Mutations in a minibinder against UDP-3-O-[3-hydroxymyristoyl] glucosamine N-acyltransferase

The target, from Microbacteriaceae, is this enzyme or possibly one domain of it: MQKVYEDVESDAGEVTRYRKHGNGKGYVALKATAHATSEIVETAYVEPGAEIAAGVYIGAGSWIDRDAFVAAGAFIGSNVHIGRSASVGRSARIGSGSRIGDGVRVADGVRIPRDSVVQDDVLGEVARAA

The starting binder, our first parent sequence, is: MTEEEAKEAFERIAKGDSEAVQEIIEAFEKGEISASFILEQANIYLKKAGSKGRSLIIRLGKFIKRNQ

The predicted pose of the binder on its target:
Amino acid sequence: MQKVYEDVESDAGEVTRYRKHGNGKGYVALKATAHATSEIVETAYVEPGAEIAAGVYIGAGSWIDRDAFVAAGAFIGSNVHIGRSASVGRSARIGSGSRIGDGVRVADGVRIPRDSVVQDDVLGEVARAA
Amino acid sequence: MTEEEAKEAFERIAKGDSEAVQEIIEAFEKGEISASFILEQANIYLKKAGSKGRSLIIRLGKFIKRNQ
Repeated sequence: MQKVYEDVESDAGEVTRYRKHGNGKGYVALKATAHATSEIVETAYVEPGAEIAAGVYIGAGSWIDRDAFVAAGAFIGSNVHIGRSASVGRSARIGSGSRIGDGVRVADGVRIPRDSVVQDDVLGEVARAA
Repeated sequence: MTEEEAKEAFERIAKGDSEAVQEIIEAFEKGEISASFILEQANIYLKKAGSKGRSLIIRLGKFIKRNQ
């Protein structure tokens, strides 16, 4: 009756085991790490190998893909996809509904508007709508 | 498909009905319901789904996020 873990089958038939994060009830894979001070809102999910640093916010339904890194103080809106091995810099802000492509690096302090599709590194302080 | 019909399909998905997932995907591909609406409903129903339903909803959400 009482479940400690949630198993989710992927499109390819792989099963990922998640635990609920203590701050916000979001799903964090057993092989992911998430700092206790970061809020991961219920219905968000963090995949194996991903690392969520201190003071991060991850909004509802957001998907932090395998091996992605979200640096301290970053803000991730709702229903965002941070692609495999992507990195989000310190205090960067990713607007709700955005997609950050696999391997993409978003520099510290960068603000990505909502509903953006980001396929190339964003290395400066410029915020642009997609 | 109407938004009311989509909510009814999500009720079935939450109970583990994988055929209802395909109904949502087809409506999305035809432009009948928006990605934002689907993701909002996914977040709502994820909170009340059983084990199989949660798997289906997360997989659907990933599909929509990749394809919006």

Every structure and binding effect here is computed, and none is measured.

Q: Arg66Pro, in the binder's helix 4, would impair recognition of the target. True?

A: True, recognition is predicted to suffer badly. Arg66 rests on target Trp63, and its backbone hydrogen-bonds to target Arg99. The variant cannot be placed reliably, perhaps because proline distorts the helix.

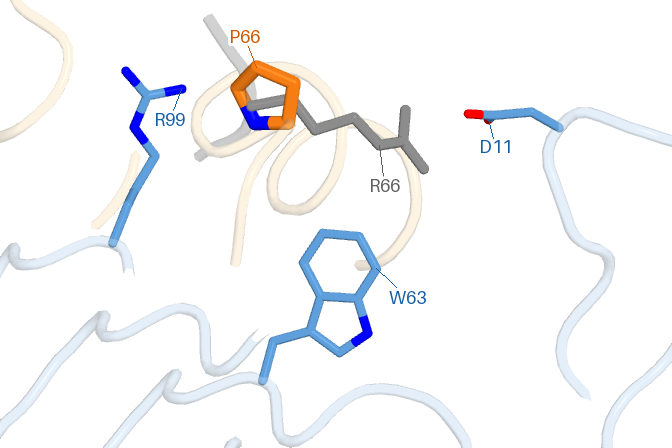
Arg66Pro laid onto the parent's pose near Trp63 and Arg99, with the old side chain gray, the new orange and target residues blue. Dashes in these pictures mark polar contacts in a single prediction; the text follows the consensus of the predictions, so the two can differ.

Q: What does Arg66Tyr do to binding?

A: Nothing notable; predicted binding holds steady. Tyrosine keeps both of arginine's contacts and also touches target His81, so a positive charge seems unnecessary here. The parent stays.

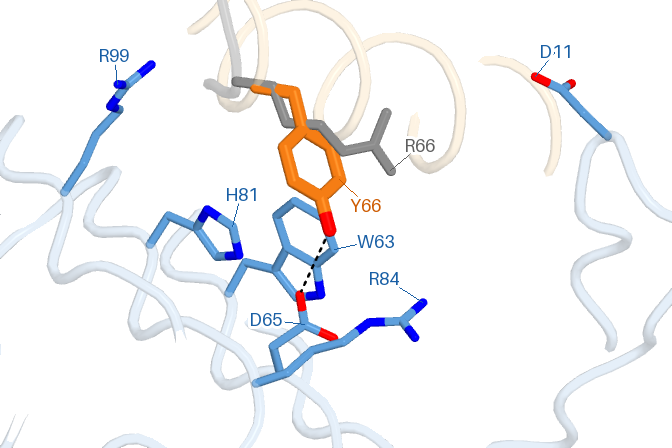
Arg66Tyr with target Trp63, His81 and Arg99.

Q: True or false: Lys62Phe, in helix 4, strengthens binding.

A: False; modelled binding gets much weaker. Lys62 lies against target Tyr45 and Trp63 and forms a salt bridge with Glu47. Phenylalanine cannot pair with that acid, which may be why no dependable complex emerges.

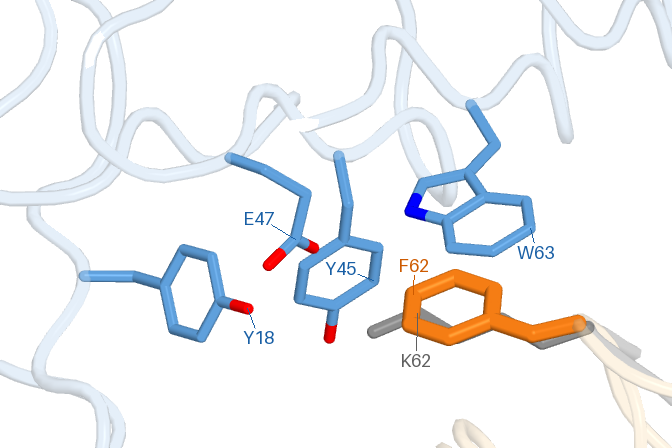
Lys62Phe with target Tyr45, Glu47 and Trp63.

Q: Would Gln68Arg, in the binder's C-terminal tail, bind more weakly or more strongly than the parent sequence?

A: Much more strongly, by prediction. Gln68 offers only a backbone hydrogen bond to target Arg99. Arginine instead hydrogen-bonds to the target backbone at Asn79, Gly97 and Ser98, and its reach and multiple donors probably suit these loops. Arg68 is carried forward.

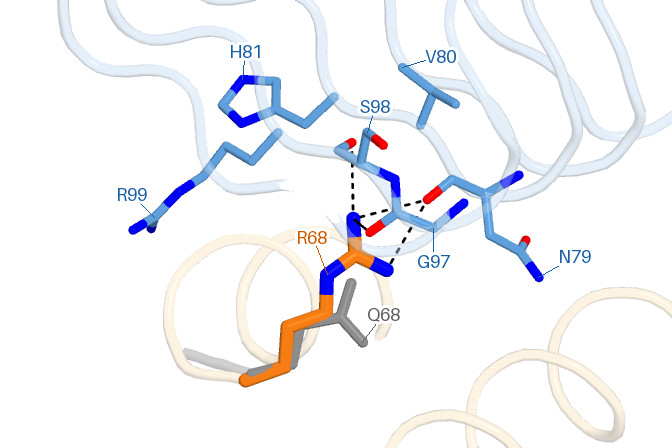
Gln68Arg with target Asn79, Gly97, Ser98 and Arg99.

Q: Would Glu40Asp, in helix 3, help or hurt the interaction?

A: Help, in the model. Glu40 has no consistent target contact, whereas aspartate grazes target Asn79, and binder Asn43 now meets target Ala60. Such small changes do not fully explain the gain. Asp40 joins the parent sequence.

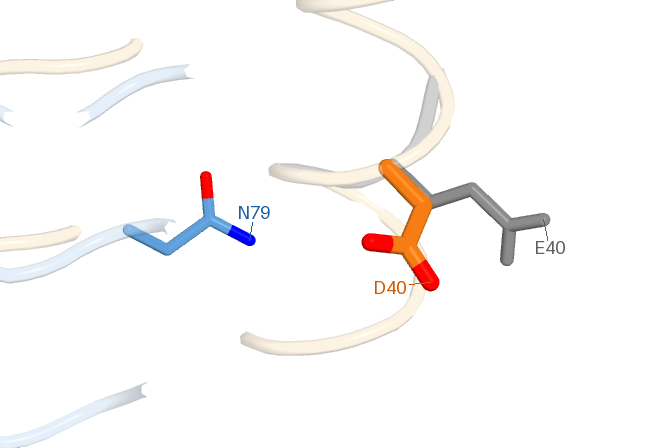
Glu40Asp with target Asn79.

Q: Asn43Asp, in helix 3, would impair recognition. True?

A: True, the predicted loss is large. Asn43 touches target Thr43 and Ala60 and hydrogen-bonds to Asn79, while aspartate makes only a hydrogen bond to Thr43. The site seems to prefer a neutral amide, which can both donate and accept.

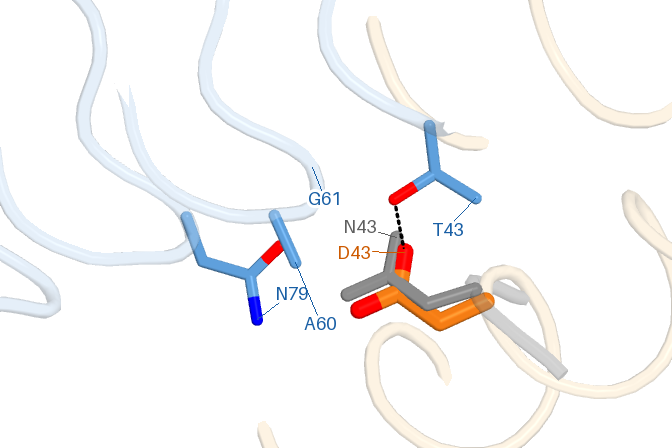
Asn43Asp with target Thr43, Ala60 and Asn79.

Q: What does Lys65Arg, in helix 4, do to binding?

A: It sharply weakens computed binding. Lys65 hydrogen-bonds to target Tyr45 and the Gly61 backbone, nestling against Trp63, Asn79 and His81. Arginine keeps the charge but yields no trustworthy placement, so its longer, broader side chain may not fit.

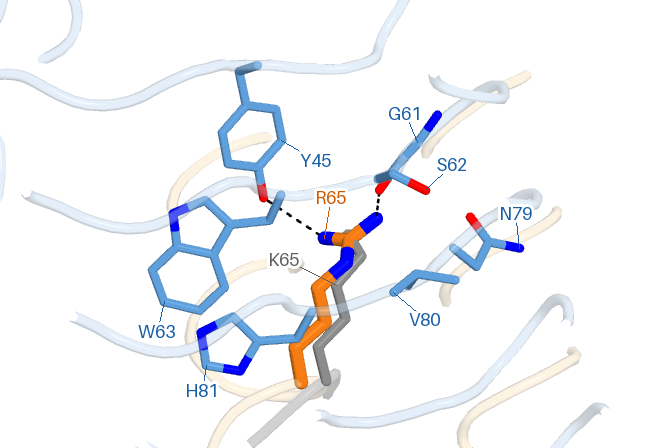
Lys65Arg with target Tyr45, Gly61, Trp63, Asn79 and His81.

Q: True or false: Arg54His, in helix 4, strengthens binding.

A: False; binding is expected to fall steeply. Histidine still touches target Glu6 and Tyr27 and adds a hydrogen bond to Tyr45, but arginine's salt bridge to Glu6 is gone. A short, mostly neutral ring probably cannot replace that charge pair.

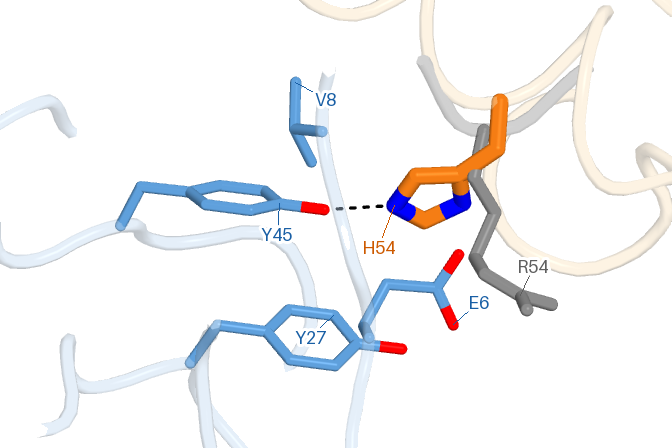
Arg54His with target Glu6, Tyr27 and Tyr45.

Q: Would the Asn43Glu variant bind more weakly or more strongly than the parent sequence?

A: Far more weakly, the model suggests. Asparagine's fit among target Thr43, Ala60 and Asn79 gives way to an uncertain complex. Like aspartate, glutamate brings a charge and lacks a side-chain donor, and it is longer too.

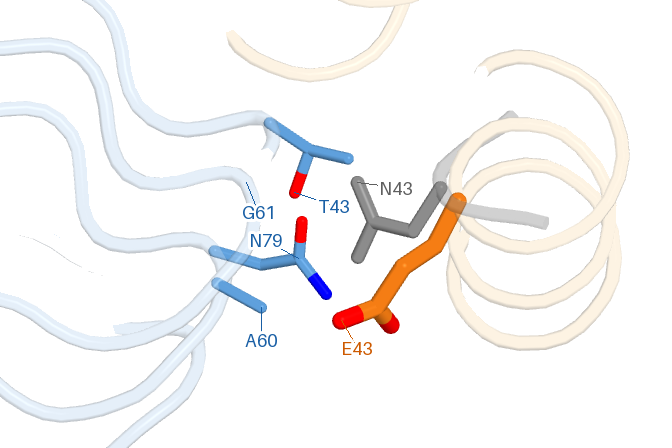
Asn43Glu with target Thr43, Ala60 and Asn79.

Q: Would Ser55Phe, in helix 4, help or hurt?

A: Hurt, and greatly, by prediction. Ser55 hydrogen-bonds to the backbone of target Glu9. Phenylalanine leans on Val8 and Glu9 but cannot make that bond, and is plausibly too bulky so close to the target's strand.

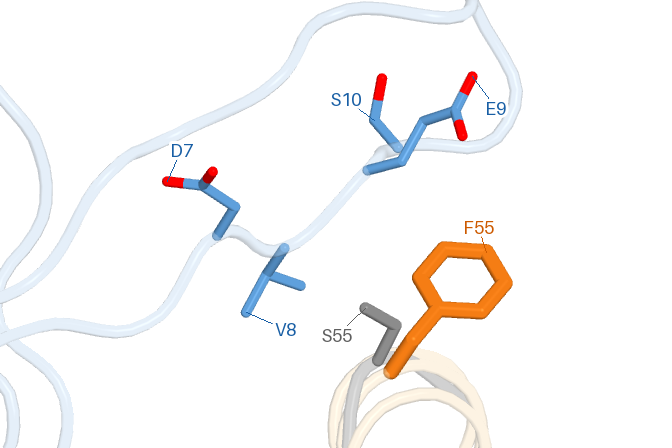
Ser55Phe with target Val8 and Glu9.

Q: Asn43Arg would impair recognition. True?

A: True, modelled recognition is severely impaired. No convincing arrangement replaces asparagine's contacts with target Thr43, Ala60 and Asn79. Since both charges fare poorly, the position likely needs something compact, polar and neutral.

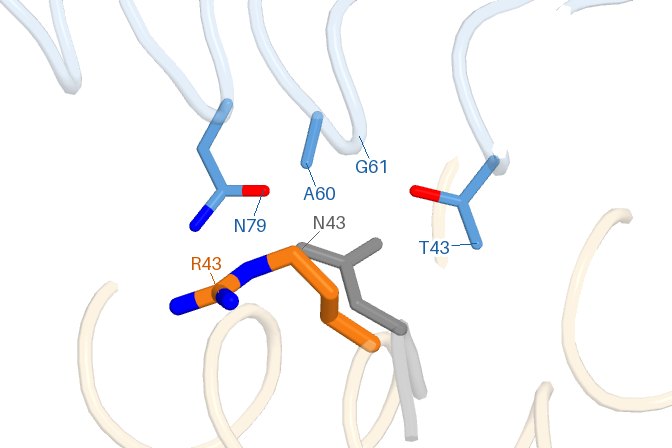
Asn43Arg with target Thr43, Ala60 and Asn79.

Q: What does Arg68Asn do to binding?

A: It weakens predicted binding greatly. The bonds to the target backbone at Asn79, Gly97 and Ser98 vanish, leaving just the backbone link to Arg99 that glutamine had. Neither amide seems able to match arginine's reach and donors.

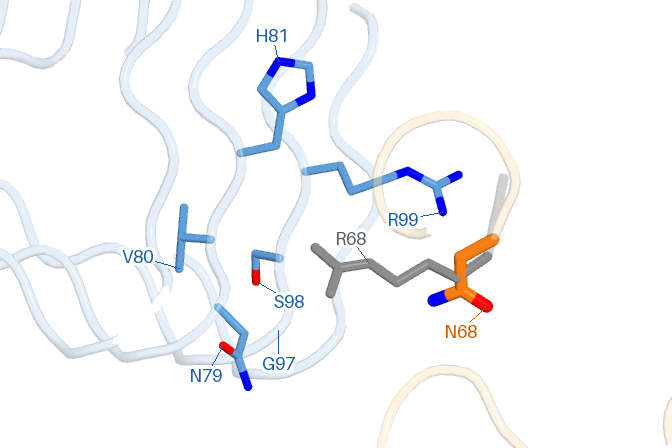
Arg68Asn with target Asn79, Gly97, Ser98 and Arg99.

Q: True or false: Leu39Met, in helix 3, strengthens binding.

A: False; computed binding gets weaker. Both side chains sit against target Asn79, so the contacts do not explain the decline.

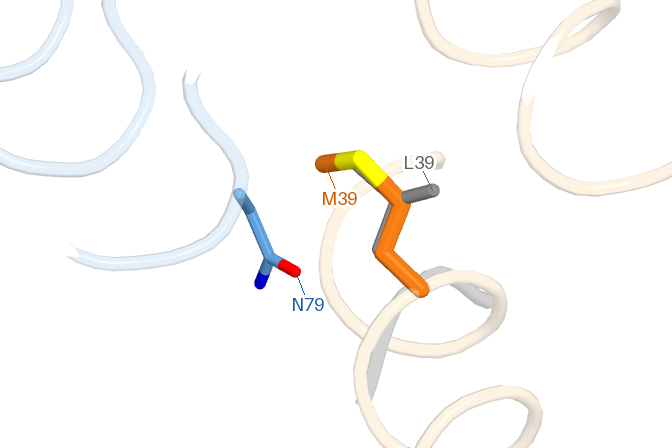
Leu39Met with target Asn79.

Q: Would the Lys62Trp variant bind more weakly or more strongly than the parent sequence?

A: Much more weakly, as modelled, and its position on the target is unresolved. Target Tyr45 and Trp63 might seem to invite a ring, but tryptophan, like phenylalanine, sacrifices lysine's salt bridge to Glu47.

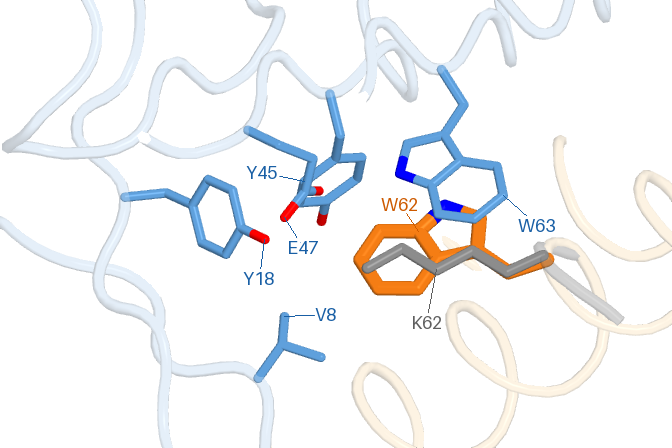
Lys62Trp with target Tyr45, Glu47 and Trp63.

Q: Would Ile58Ala, in helix 4, help or hurt?

A: Hurt, with a large predicted drop. Alanine still touches target Val8 and Tyr45, but a methyl group presumably fills this hydrophobic patch poorly. Other contacts slip too, including binder Leu46 against target Tyr27.

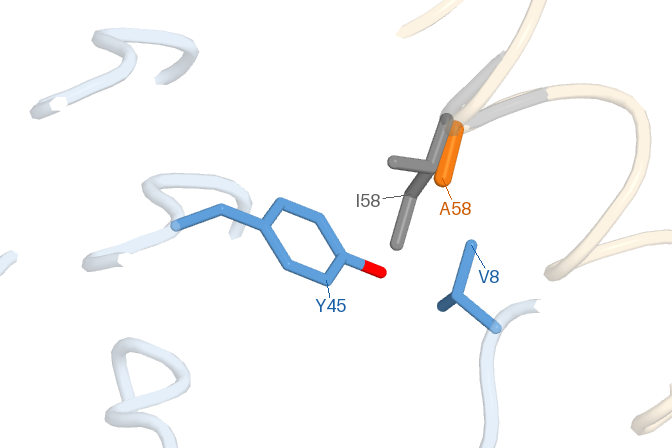
Ile58Ala with target Val8 and Tyr45.

Q: Lys65His would impair recognition. True?

A: Not true; recognition is predicted to improve. Histidine gives up the hydrogen bond to target Tyr45, keeps those of lysine's contacts that involve Gly61, Trp63, Asn79 and His81, and adds Val80. Given arginine's result, compact fit may matter more here than charge.

Elsewhere, binder Asn43 gains a hydrogen bond to the target's Gly61 backbone and binder Arg66 pairs with target Asp65, though binder Arg68 loses its bond to target Ser98. His65 enters the parent sequence.

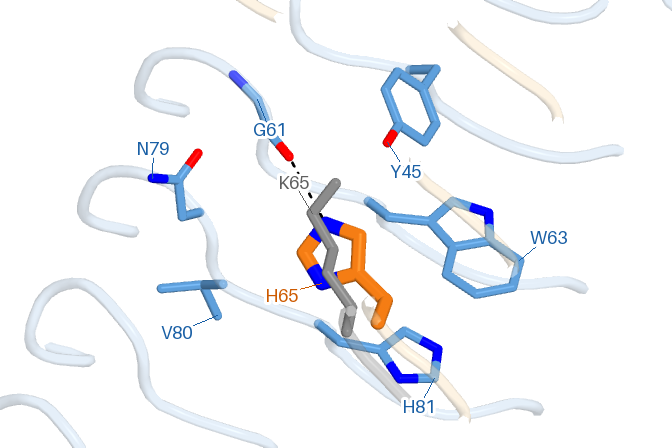
Lys65His with target Gly61, Trp63, Asn79, Val80 and His81.

Q: What does Lys62Phe do to binding in this new parent sequence?

A: It again weakens predicted binding greatly. This time the ring settles against target Val8, Tyr45 and Trp63, but lysine's salt bridge to Glu47 and hydrogen bond to Tyr18 are lost. Hydrophobic contact apparently cannot make up for them.

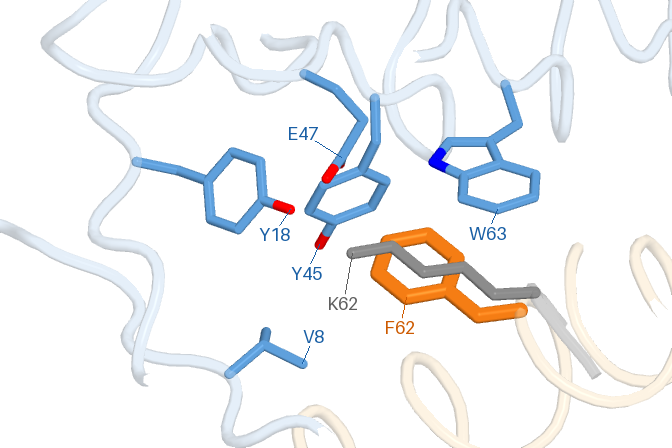
Lys62Phe with target Val8, Tyr18, Tyr45, Glu47 and Trp63.

Q: True or false: Lys47Leu, in helix 3, strengthens binding.

A: False; computed binding is essentially unchanged. Either side chain rests on target Glu42 and Thr43, suggesting that lysine's charge contributes little. The parent keeps Lys47.

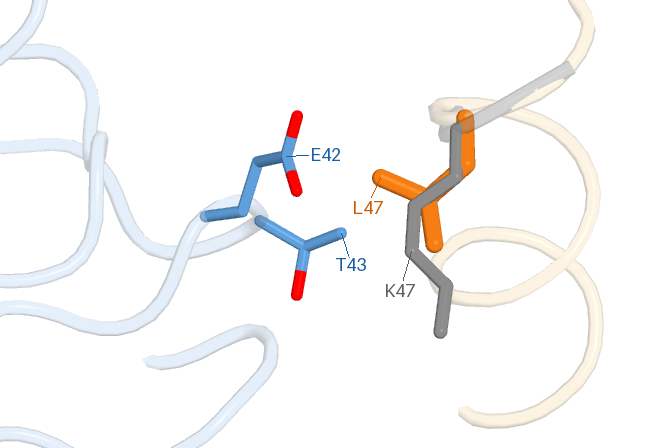
Lys47Leu with target Glu42 and Thr43.

The best design combines Glu40Asp, Lys65His and Gln68Arg, and is predicted to bind far better than the starting binder, with a confidently modelled interface: MTEEEAKEAFERIAKGDSEAVQEIIEAFEKGEISASFILDQANIYLKKAGSKGRSLIIRLGKFIHRNR

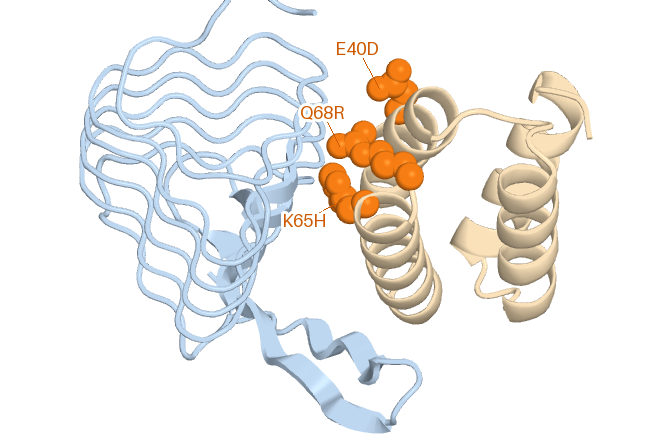
The final complex, with the target pale blue, the binder pale orange and the mutated side chains as orange spheres.

So what does this target want from a binder? Along helix 4, the predictions favor long, positive side chains facing its acids: binder Arg54 with target Glu6, and binder Lys62 with target Glu47. Binder Arg59 similarly pairs with target Asp11, though no trial tests it. Between them, the models prefer a small serine at binder position 55 and a substantial hydrophobe, Ile58, against target Val8, Tyr27 and Tyr45.

Around the target's Asn79 loop, they favor compact polar residues, namely the binder's Asp40, neutral Asn43 and His65, with Leu39 alongside. At the binder's tail, they favor Arg68 donating hydrogen bonds to the target backbone. Binder positions 47 and 66 look more forgiving, accepting leucine and tyrosine respectively.

The predictions argue against aromatic rings at binder positions 54, 55 and 62, either charge at 43, methionine at 39, alanine at 58, arginine at 65, proline at 66 and amides at 68.